Redesigning an antibody Fv against a Fis family transcriptional regulator from Paraburkholderia

Target sequence: MLLPLPAATVRALSLESHTALAAVIAGHATAPVVNRLFKTLYLTWFLQQGMGELPETEAFRSAEAALMLCSRCVREGREWRLAEAGRVALCHILALNDHLLACAPAHCHAEATRRLRKLATSRALGASSDLP

Starting Fv, with heavy chain (HC) and light chain (LC) each numbered sequentially: VH: EVQLQESGPSLVKPSQTLSLTCSVTGDSITRYSWSWIRKFPGNKLEYMGYIYNSEYTYYHPSLKSRISITRDTSKNQHYLQLSSVTTEDTATYYCANFGGSYWGEGTLVTVSA VL: DIVLTQSPATLSVTPGDSVSLSCRASQSIGSLLHWYQQKSHESPRLLIKYASILLSGIPSRFSGSGSGTDFTLSINSVETEDFGMYFCQQISGDLRTFGGGTKLEIK

Modelled complex:
């Protein structure tokens, strides 16, 4: 039984991610906004693996680096602007996420979510990760 | 780099079970989802089914009563079993990742008495 | 069931010609369509995903367009290595159905 994600759920996830990126591009990053983009980034990575896509390693690494810098600056109260390379990488990842969500069965999304939760637990405990 | 290789018999008698193995190198099979596709004489491709990294399976409805796709993580292999074969199952069988970016070389299986 | 109709069945061209291959879906599939090339005695090779995204390592003379029900694979200035079969695949439904293919052959 390969039920798809409900269309309303797909639209909401996409809107949340694109709205978060727009906020970062505009210089209005907050901790919740950056956290949303981290979740989208890692969820896209795990979802593309389960959907059998060729890994987008360079774009993922660039997007991750940009979010890590953004997160640090937000925590420290420093001004920061998203560099062009980070913007391009994040736009690419969000577009890929949109494509994947359009065809992913709900159980694929659930498995990607499970792997994201496992990653978060592993990083909290200092364990190795499934990422590049 | 991920690489795939099919193995199994090239000749199977009608009513028997066709069993094929896909051996995967370059990464763990648990990270990805995997597919079996066959190409009939006359260049028609049929997507037979797949196993997700969550272990859910999907099978083509016309094959559902006689197909099984499984995996063995300790051997880094996944398998196709097709029971009660007829001559109409003669085809080249491919394993591939679900997204279609990695394919095995394919193996011709002939079903004849 | 989603049926994909590819046309023409065979396309005979001279190297250097530019060509377009058609794939039509029986219902809207958005952009959820892949294009493959298969040369004689080789496995299928994914060229384009999601109707228009060219995979890394595929020559830029290949491009894809379309959405909904009508999709096109274009080859700008065909080279001798491009001859072979081309298949579209829908990924909207669980069946992930292939089209019947177009044979690109030398004139």

Every structure and outcome here comes from a model's prediction, and none from an experiment.

The first round makes the replacement HC S54L in CDR-H2, where the serine hydrogen-bonds to target His107 and rests against Glu111. Is this version predicted to be a better binder than the starting design? No, it is a far poorer one, and no reliable bound arrangement emerges. Leucine cannot make a side-chain hydrogen bond, and its greasy bulk probably fits badly beside these polar residues. The start remains the working design.

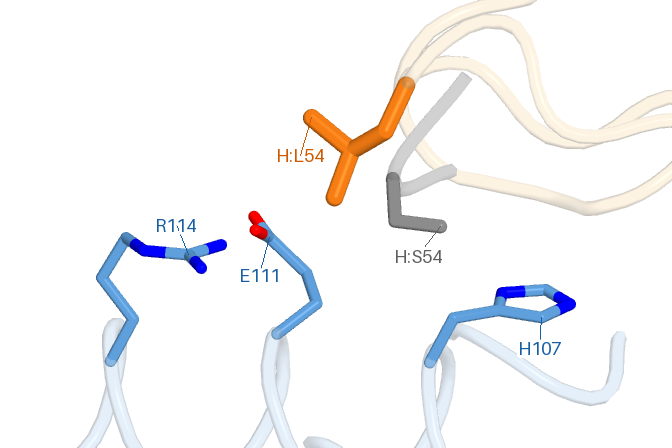
HC S54L near target His107, Glu111 and Arg114, with the old side chain gray, the new one orange and the target's residues blue. These views use one predicted model apiece and draw its polar contacts as dashes; the text goes by what most predictions agree on, which may be fewer bonds.

HC Ser33, in CDR-H1, hydrogen-bonds to the backbone of target Gly50. Does HC S33N disrupt the modelled association? Yes, severely, and the Fv can no longer be placed with confidence. Asparagine can also form hydrogen bonds, so the likely trouble is size and geometry: so close to the target's main chain, there may be little room for an amide. The serine stays.

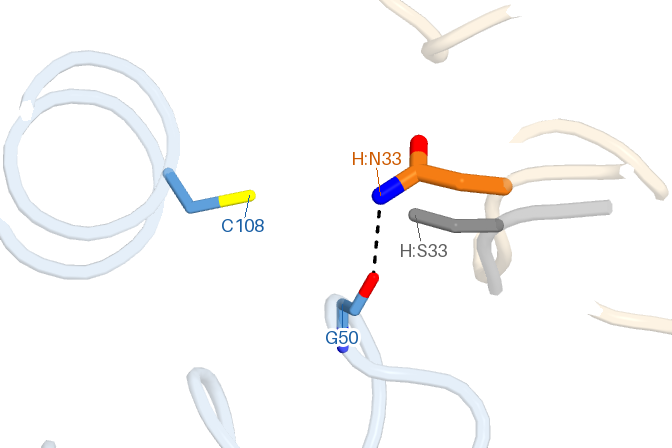
HC S33N with target Gly50 and Cys108.

Next door, HC Tyr32 lies against target Gln49. Is the HC Y32V variant predicted to be worse at binding than the working design? No, it is better, and it becomes the working design. Valine packs against target Gly52 instead. Meanwhile the HC Thr30 backbone loses its hydrogen bond to target Arg115, and HC Arg31 loses its hydrogen bond and packing with target Asp130. The smaller side chain may let CDR-H1 settle more comfortably against the target's glycines, enough to outweigh those losses.

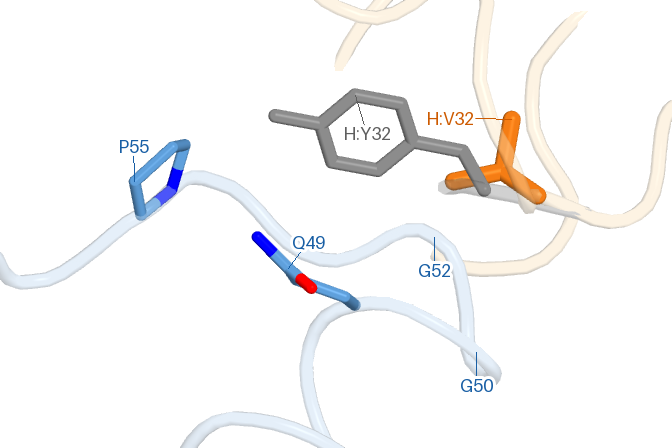
HC Y32V with target Gln49, Gly50, Gly52 and Pro55.

In CDR-H2, the ring of HC Tyr52 leans on target His107. Does HC Y52Q strengthen or weaken the predicted complex? It weakens it. Glutamine finds no lasting partner, and the Fv shifts. HC Val2 and HC Val32 reach target Leu54, and HC Ser33 forms a main-chain hydrogen bond with Gly52, but HC Val32 leaves Gly52, HC Tyr56 leaves His107 and HC Tyr58 leaves Leu2. A flexible polar side chain seems a poor substitute for the nonpolar surface that steadies this loop. The replacement is dropped.

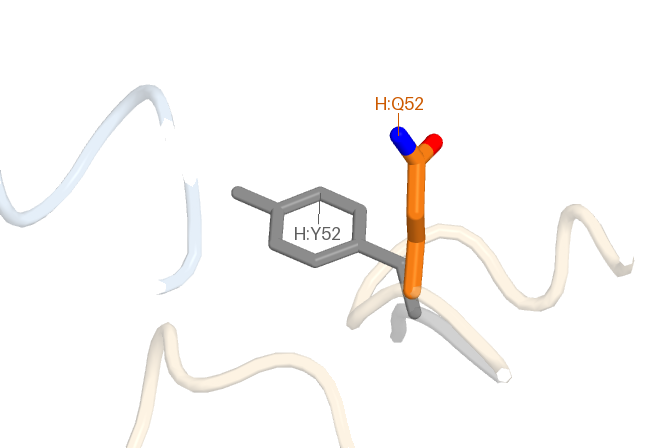
HC Y52Q, with the old binder laid onto the new pose and no target residue near enough to draw.

HC Ser101, in CDR-H3, only grazes target Leu54. Does the HC S101D variant show enhanced predicted affinity? No, it is greatly diminished, with no dependable pose. Aspartate brings a negative charge near hydrophobic Leu54 and acidic Glu53, so repulsion and the cost of shedding water are plausible causes. The working design is unchanged.

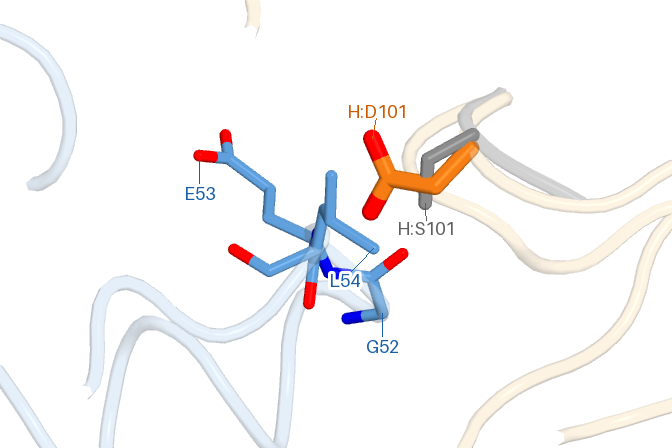
HC S101D laid onto the earlier design's pose, with target Gly52, Glu53 and Leu54.

In the working design, HC Arg31 of CDR-H1 sits close to target Arg115, which is also positively charged. Is the HC R31S version a better binder in the model? Yes, and it is carried forward. The serine has no consistent contact of its own, and HC Val32 comes away from target Gly52. Elsewhere, HC Tyr50 gains a hydrogen bond to target His107, LC Tyr50 packs on Leu96, and LC Ile53 meets His92. Removing the repulsion probably lets the Fv seat itself better, so a replacement can help without touching the target.

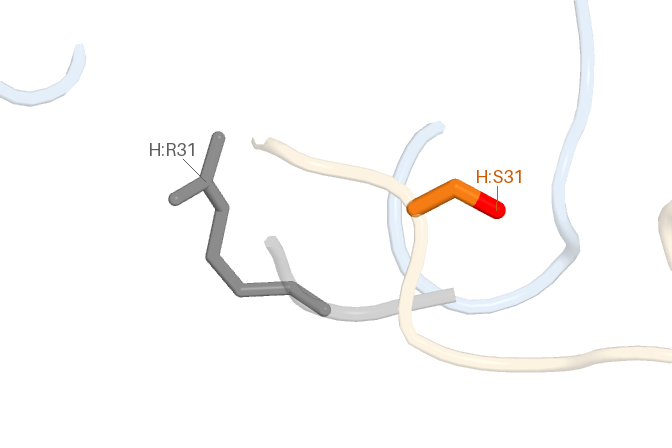
HC R31S, with the old binder laid onto the new pose and no target residue within drawing range.

The following round makes HC Y50F, at the CDR-H2 tyrosine that now hydrogen-bonds to target His107. Does it disrupt the predicted association? Yes, badly, leaving no trustworthy model of the complex. Phenylalanine keeps the ring and lacks only the hydroxyl, which suggests that this polar group matters next to the histidine in this design. The tyrosine is retained.

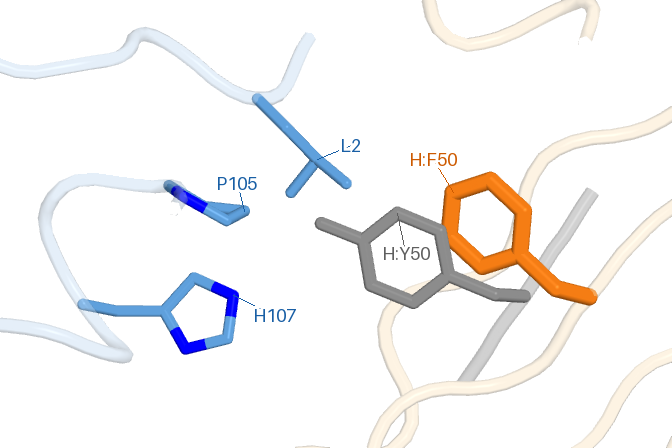
HC Y50F with target Leu2, Pro105 and His107.

One round combines HC S33T, HC F98W and LC D94G. HC Ser33 bonds to the backbone of target Gly50, HC Phe98 in CDR-H3 packs on Met51, and LC Asp94 in CDR-L3 brushes Leu2 and Leu3. Is this variant expected to be worse at binding? Yes, far worse, and its position on the target is uncertain. Threonine and tryptophan both add bulk where the fit may already be snug, while glycine could loosen CDR-L3. The blame cannot be assigned to any one replacement, and none is kept.

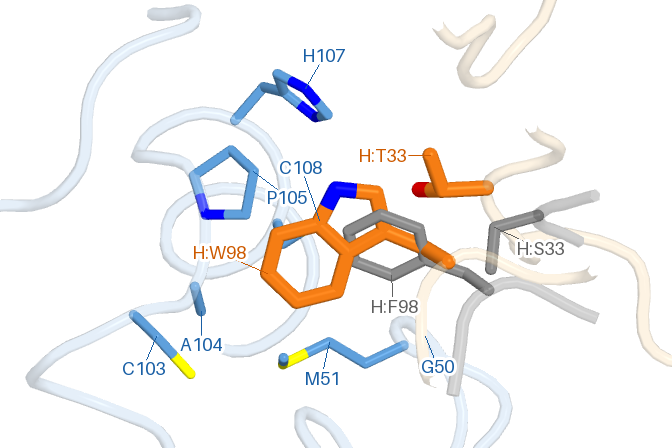
HC F98W and HC S33T with target Gly50, Met51, Cys103, Pro105, His107 and Cys108.

Another combination is HC S33L, HC Y56A and HC G99E. HC Ser33 holds the backbone of target Gly50, HC Tyr56 in CDR-H2 covers Met1 and His107, and HC Gly99 in CDR-H3 makes main-chain hydrogen bonds with Met51 and Gly52. Does the set strengthen or weaken the modelled complex? It weakens it greatly, and no convincing pose is found. Leucine and glutamate could each obstruct the close approach to the target's backbone, and alanine removes a packing surface. Their effects cannot be separated, and all are discarded.

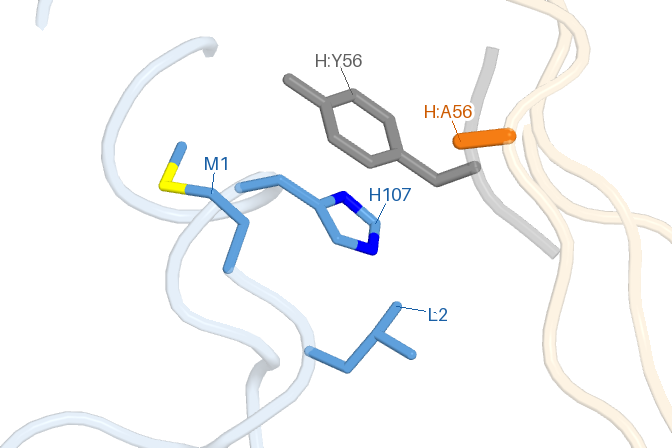
HC Y56A laid onto the earlier design's pose, with target Met1, Leu2 and His107.

HC Asn97, in CDR-H3, hydrogen-bonds to the backbone of target Gly52. Does the HC N97S variant show enhanced computed affinity? Yes, and it takes over as the working design. Serine preserves the hydrogen bond and also packs against Gly52. HC Ser101 now rests on target Glu53 and bonds to the backbone of Leu54, although HC Tyr56 loses touch with Met1. The shorter side chain appears to draw CDR-H3 closer to this target loop.

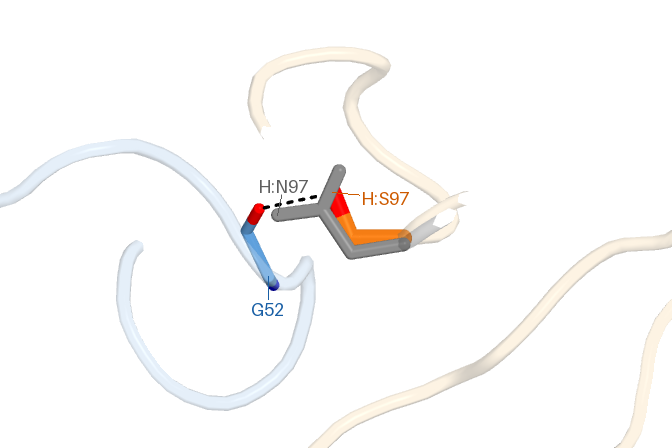
HC N97S with target Gly52.

HC S33R, HC Y58W and HC G99P now arrive together. HC Ser33 bonds to the backbone of target Gly50 through both its side chain and its main chain, HC Tyr58 in CDR-H2 packs on Leu2, and HC Gly99 shares a main-chain hydrogen bond with Met51. Is this version predicted to be a better binder? No, it is much poorer, and the model cannot settle on a complex. Arginine and tryptophan may crowd the interface, while proline restricts the loop and has no backbone NH to donate. Any of them could be responsible, and the working design stands.

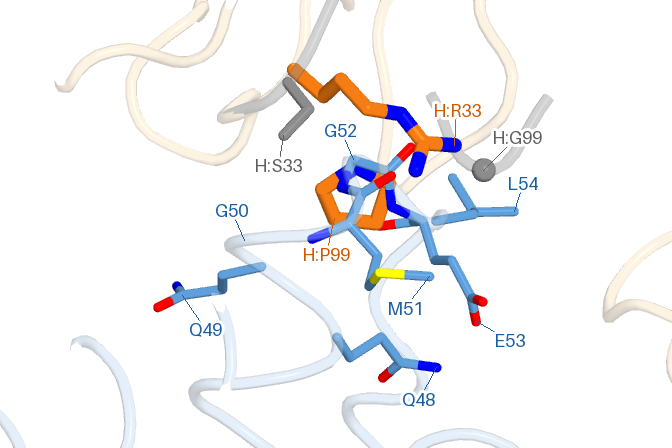
HC S33R and HC G99P laid onto the earlier design's pose, with the target stretch from Gln48 to Leu54.

LC Ser31, in CDR-L1, makes only glancing contact with target His99. Does LC S31Q disrupt association in the model? No, association is essentially unaffected. The longer glutamine does pack on His99, but that contact perhaps only repays the cost of ordering a flexible side chain. The replacement is not adopted in this round.

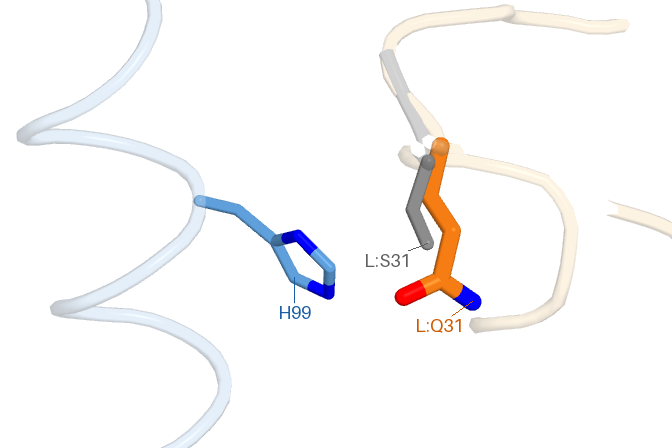
LC S31Q with target His99.

LC S31Q returns alongside HC Y52V and HC Y56D. In the working design, HC Tyr52 contacts target His107, Cys108 and Glu111, HC Tyr56 contacts Leu2 and His107, and LC Ser31 skims His99. Is this variant predicted to be worse at binding? No, it is better, and all three replacements enter the working design. HC Val52 packs on Leu2 and His107, HC Asp56 touches Leu2, and LC Gln31 lies on His99. HC Tyr50 gains packing on target Pro105, and the HC Ser54 backbone bonds to His107. The side-chain hydrogen bonds from HC Tyr50 to His107 and from HC Ser33 to Gly50 disappear, so neither seems essential in this arrangement.

Since LC S31Q makes little difference alone, the gain probably involves the HC pair, though neither member is tested separately. Removing the rings may let CDR-H2 nestle closer, with valine at HC 52 supplying the compact nonpolar surface that glutamine lacks.

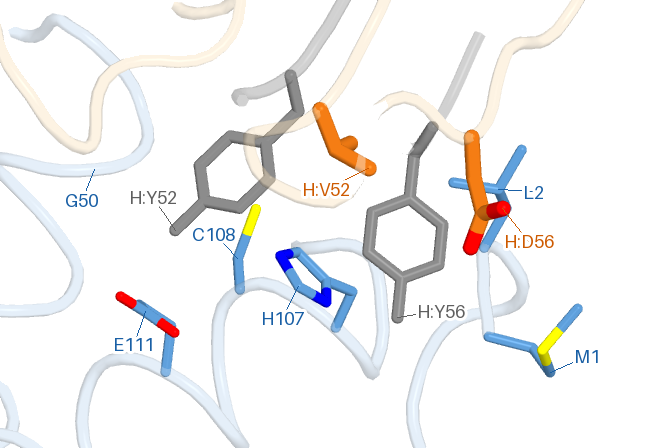
HC Y52V and HC Y56D with target Met1, Leu2, His107, Cys108 and Glu111.

HC Asn53, in CDR-H2, sits at the fringe of target His107 and Glu111. Does HC N53G strengthen or weaken the computed complex? It does neither appreciably. Glycine still just reaches His107, and HC Val52 picks up target Pro105. The asparagine side chain apparently contributes little, and the working design is left as it is.

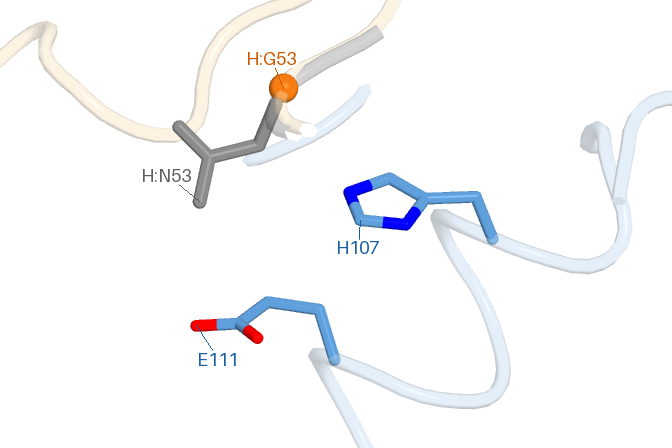
HC N53G with target His107 and Glu111.

The best design overall carries HC R31S, Y32V, Y52V, Y56D and N97S, together with LC S31Q. It is predicted to bind far better than the start, with a confidently modelled interface.

Its sequence is: VH: EVQLQESGPSLVKPSQTLSLTCSVTGDSITSVSWSWIRKFPGNKLEYMGYIVNSEDTYYHPSLKSRISITRDTSKNQHYLQLSSVTTEDTATYYCASFGGSYWGEGTLVTVSA VL: DIVLTQSPATLSVTPGDSVSLSCRASQSIGQLLHWYQQKSHESPRLLIKYASILLSGIPSRFSGSGSGTDFTLSINSVETEDFGMYFCQQISGDLRTFGGGTKLEIK

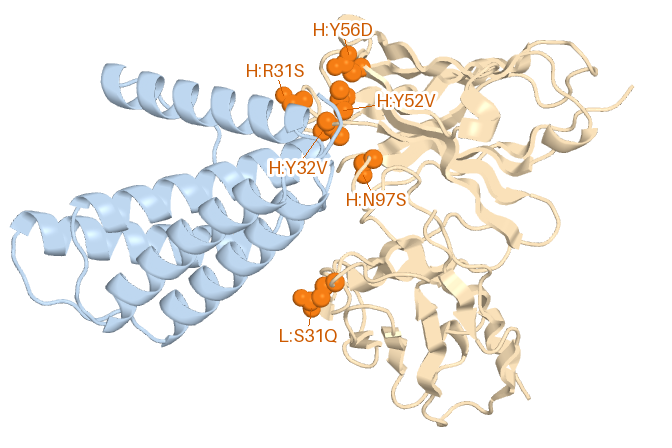
The whole final complex, with the target pale blue, the binder pale orange and the side chains that differ from the start as orange spheres.

Against this target, the predictions favor a close fit along Gly50 to Leu54, much of it held by hydrogen bonds to the target's backbone. Small residues suit that job: serine at HC 33, 97 and 101, and glycine at HC 99. Beside them, HC Phe98 covers target Met51 and Pro105, and HC Tyr102 covers Gly52 and Leu54. Around target Leu2, Pro105 and His107, the preferred combination is tyrosine at HC 50, a small polar serine at HC 54, and valine at HC 52 paired with aspartate at HC 56.

The light chain's contacts persist, though they are not tested by replacement: LC Lys49 forms salt bridges with target Glu53 and Glu56, LC Tyr50 bonds to Glu53, and LC Tyr50, Leu32 and Ile53 pack along the helix from His92 to Cys103. LC 31 and HC 53 appear tolerant.

In CDR-H1, the predictions prefer valine to tyrosine at HC 32 and no positive charge at HC 31 near target Arg115. They also argue against a larger residue at HC 33, leucine at HC 54, glutamine at HC 52, loss of the HC Tyr50 hydroxyl, and a negative charge at HC 101 beside target Glu53.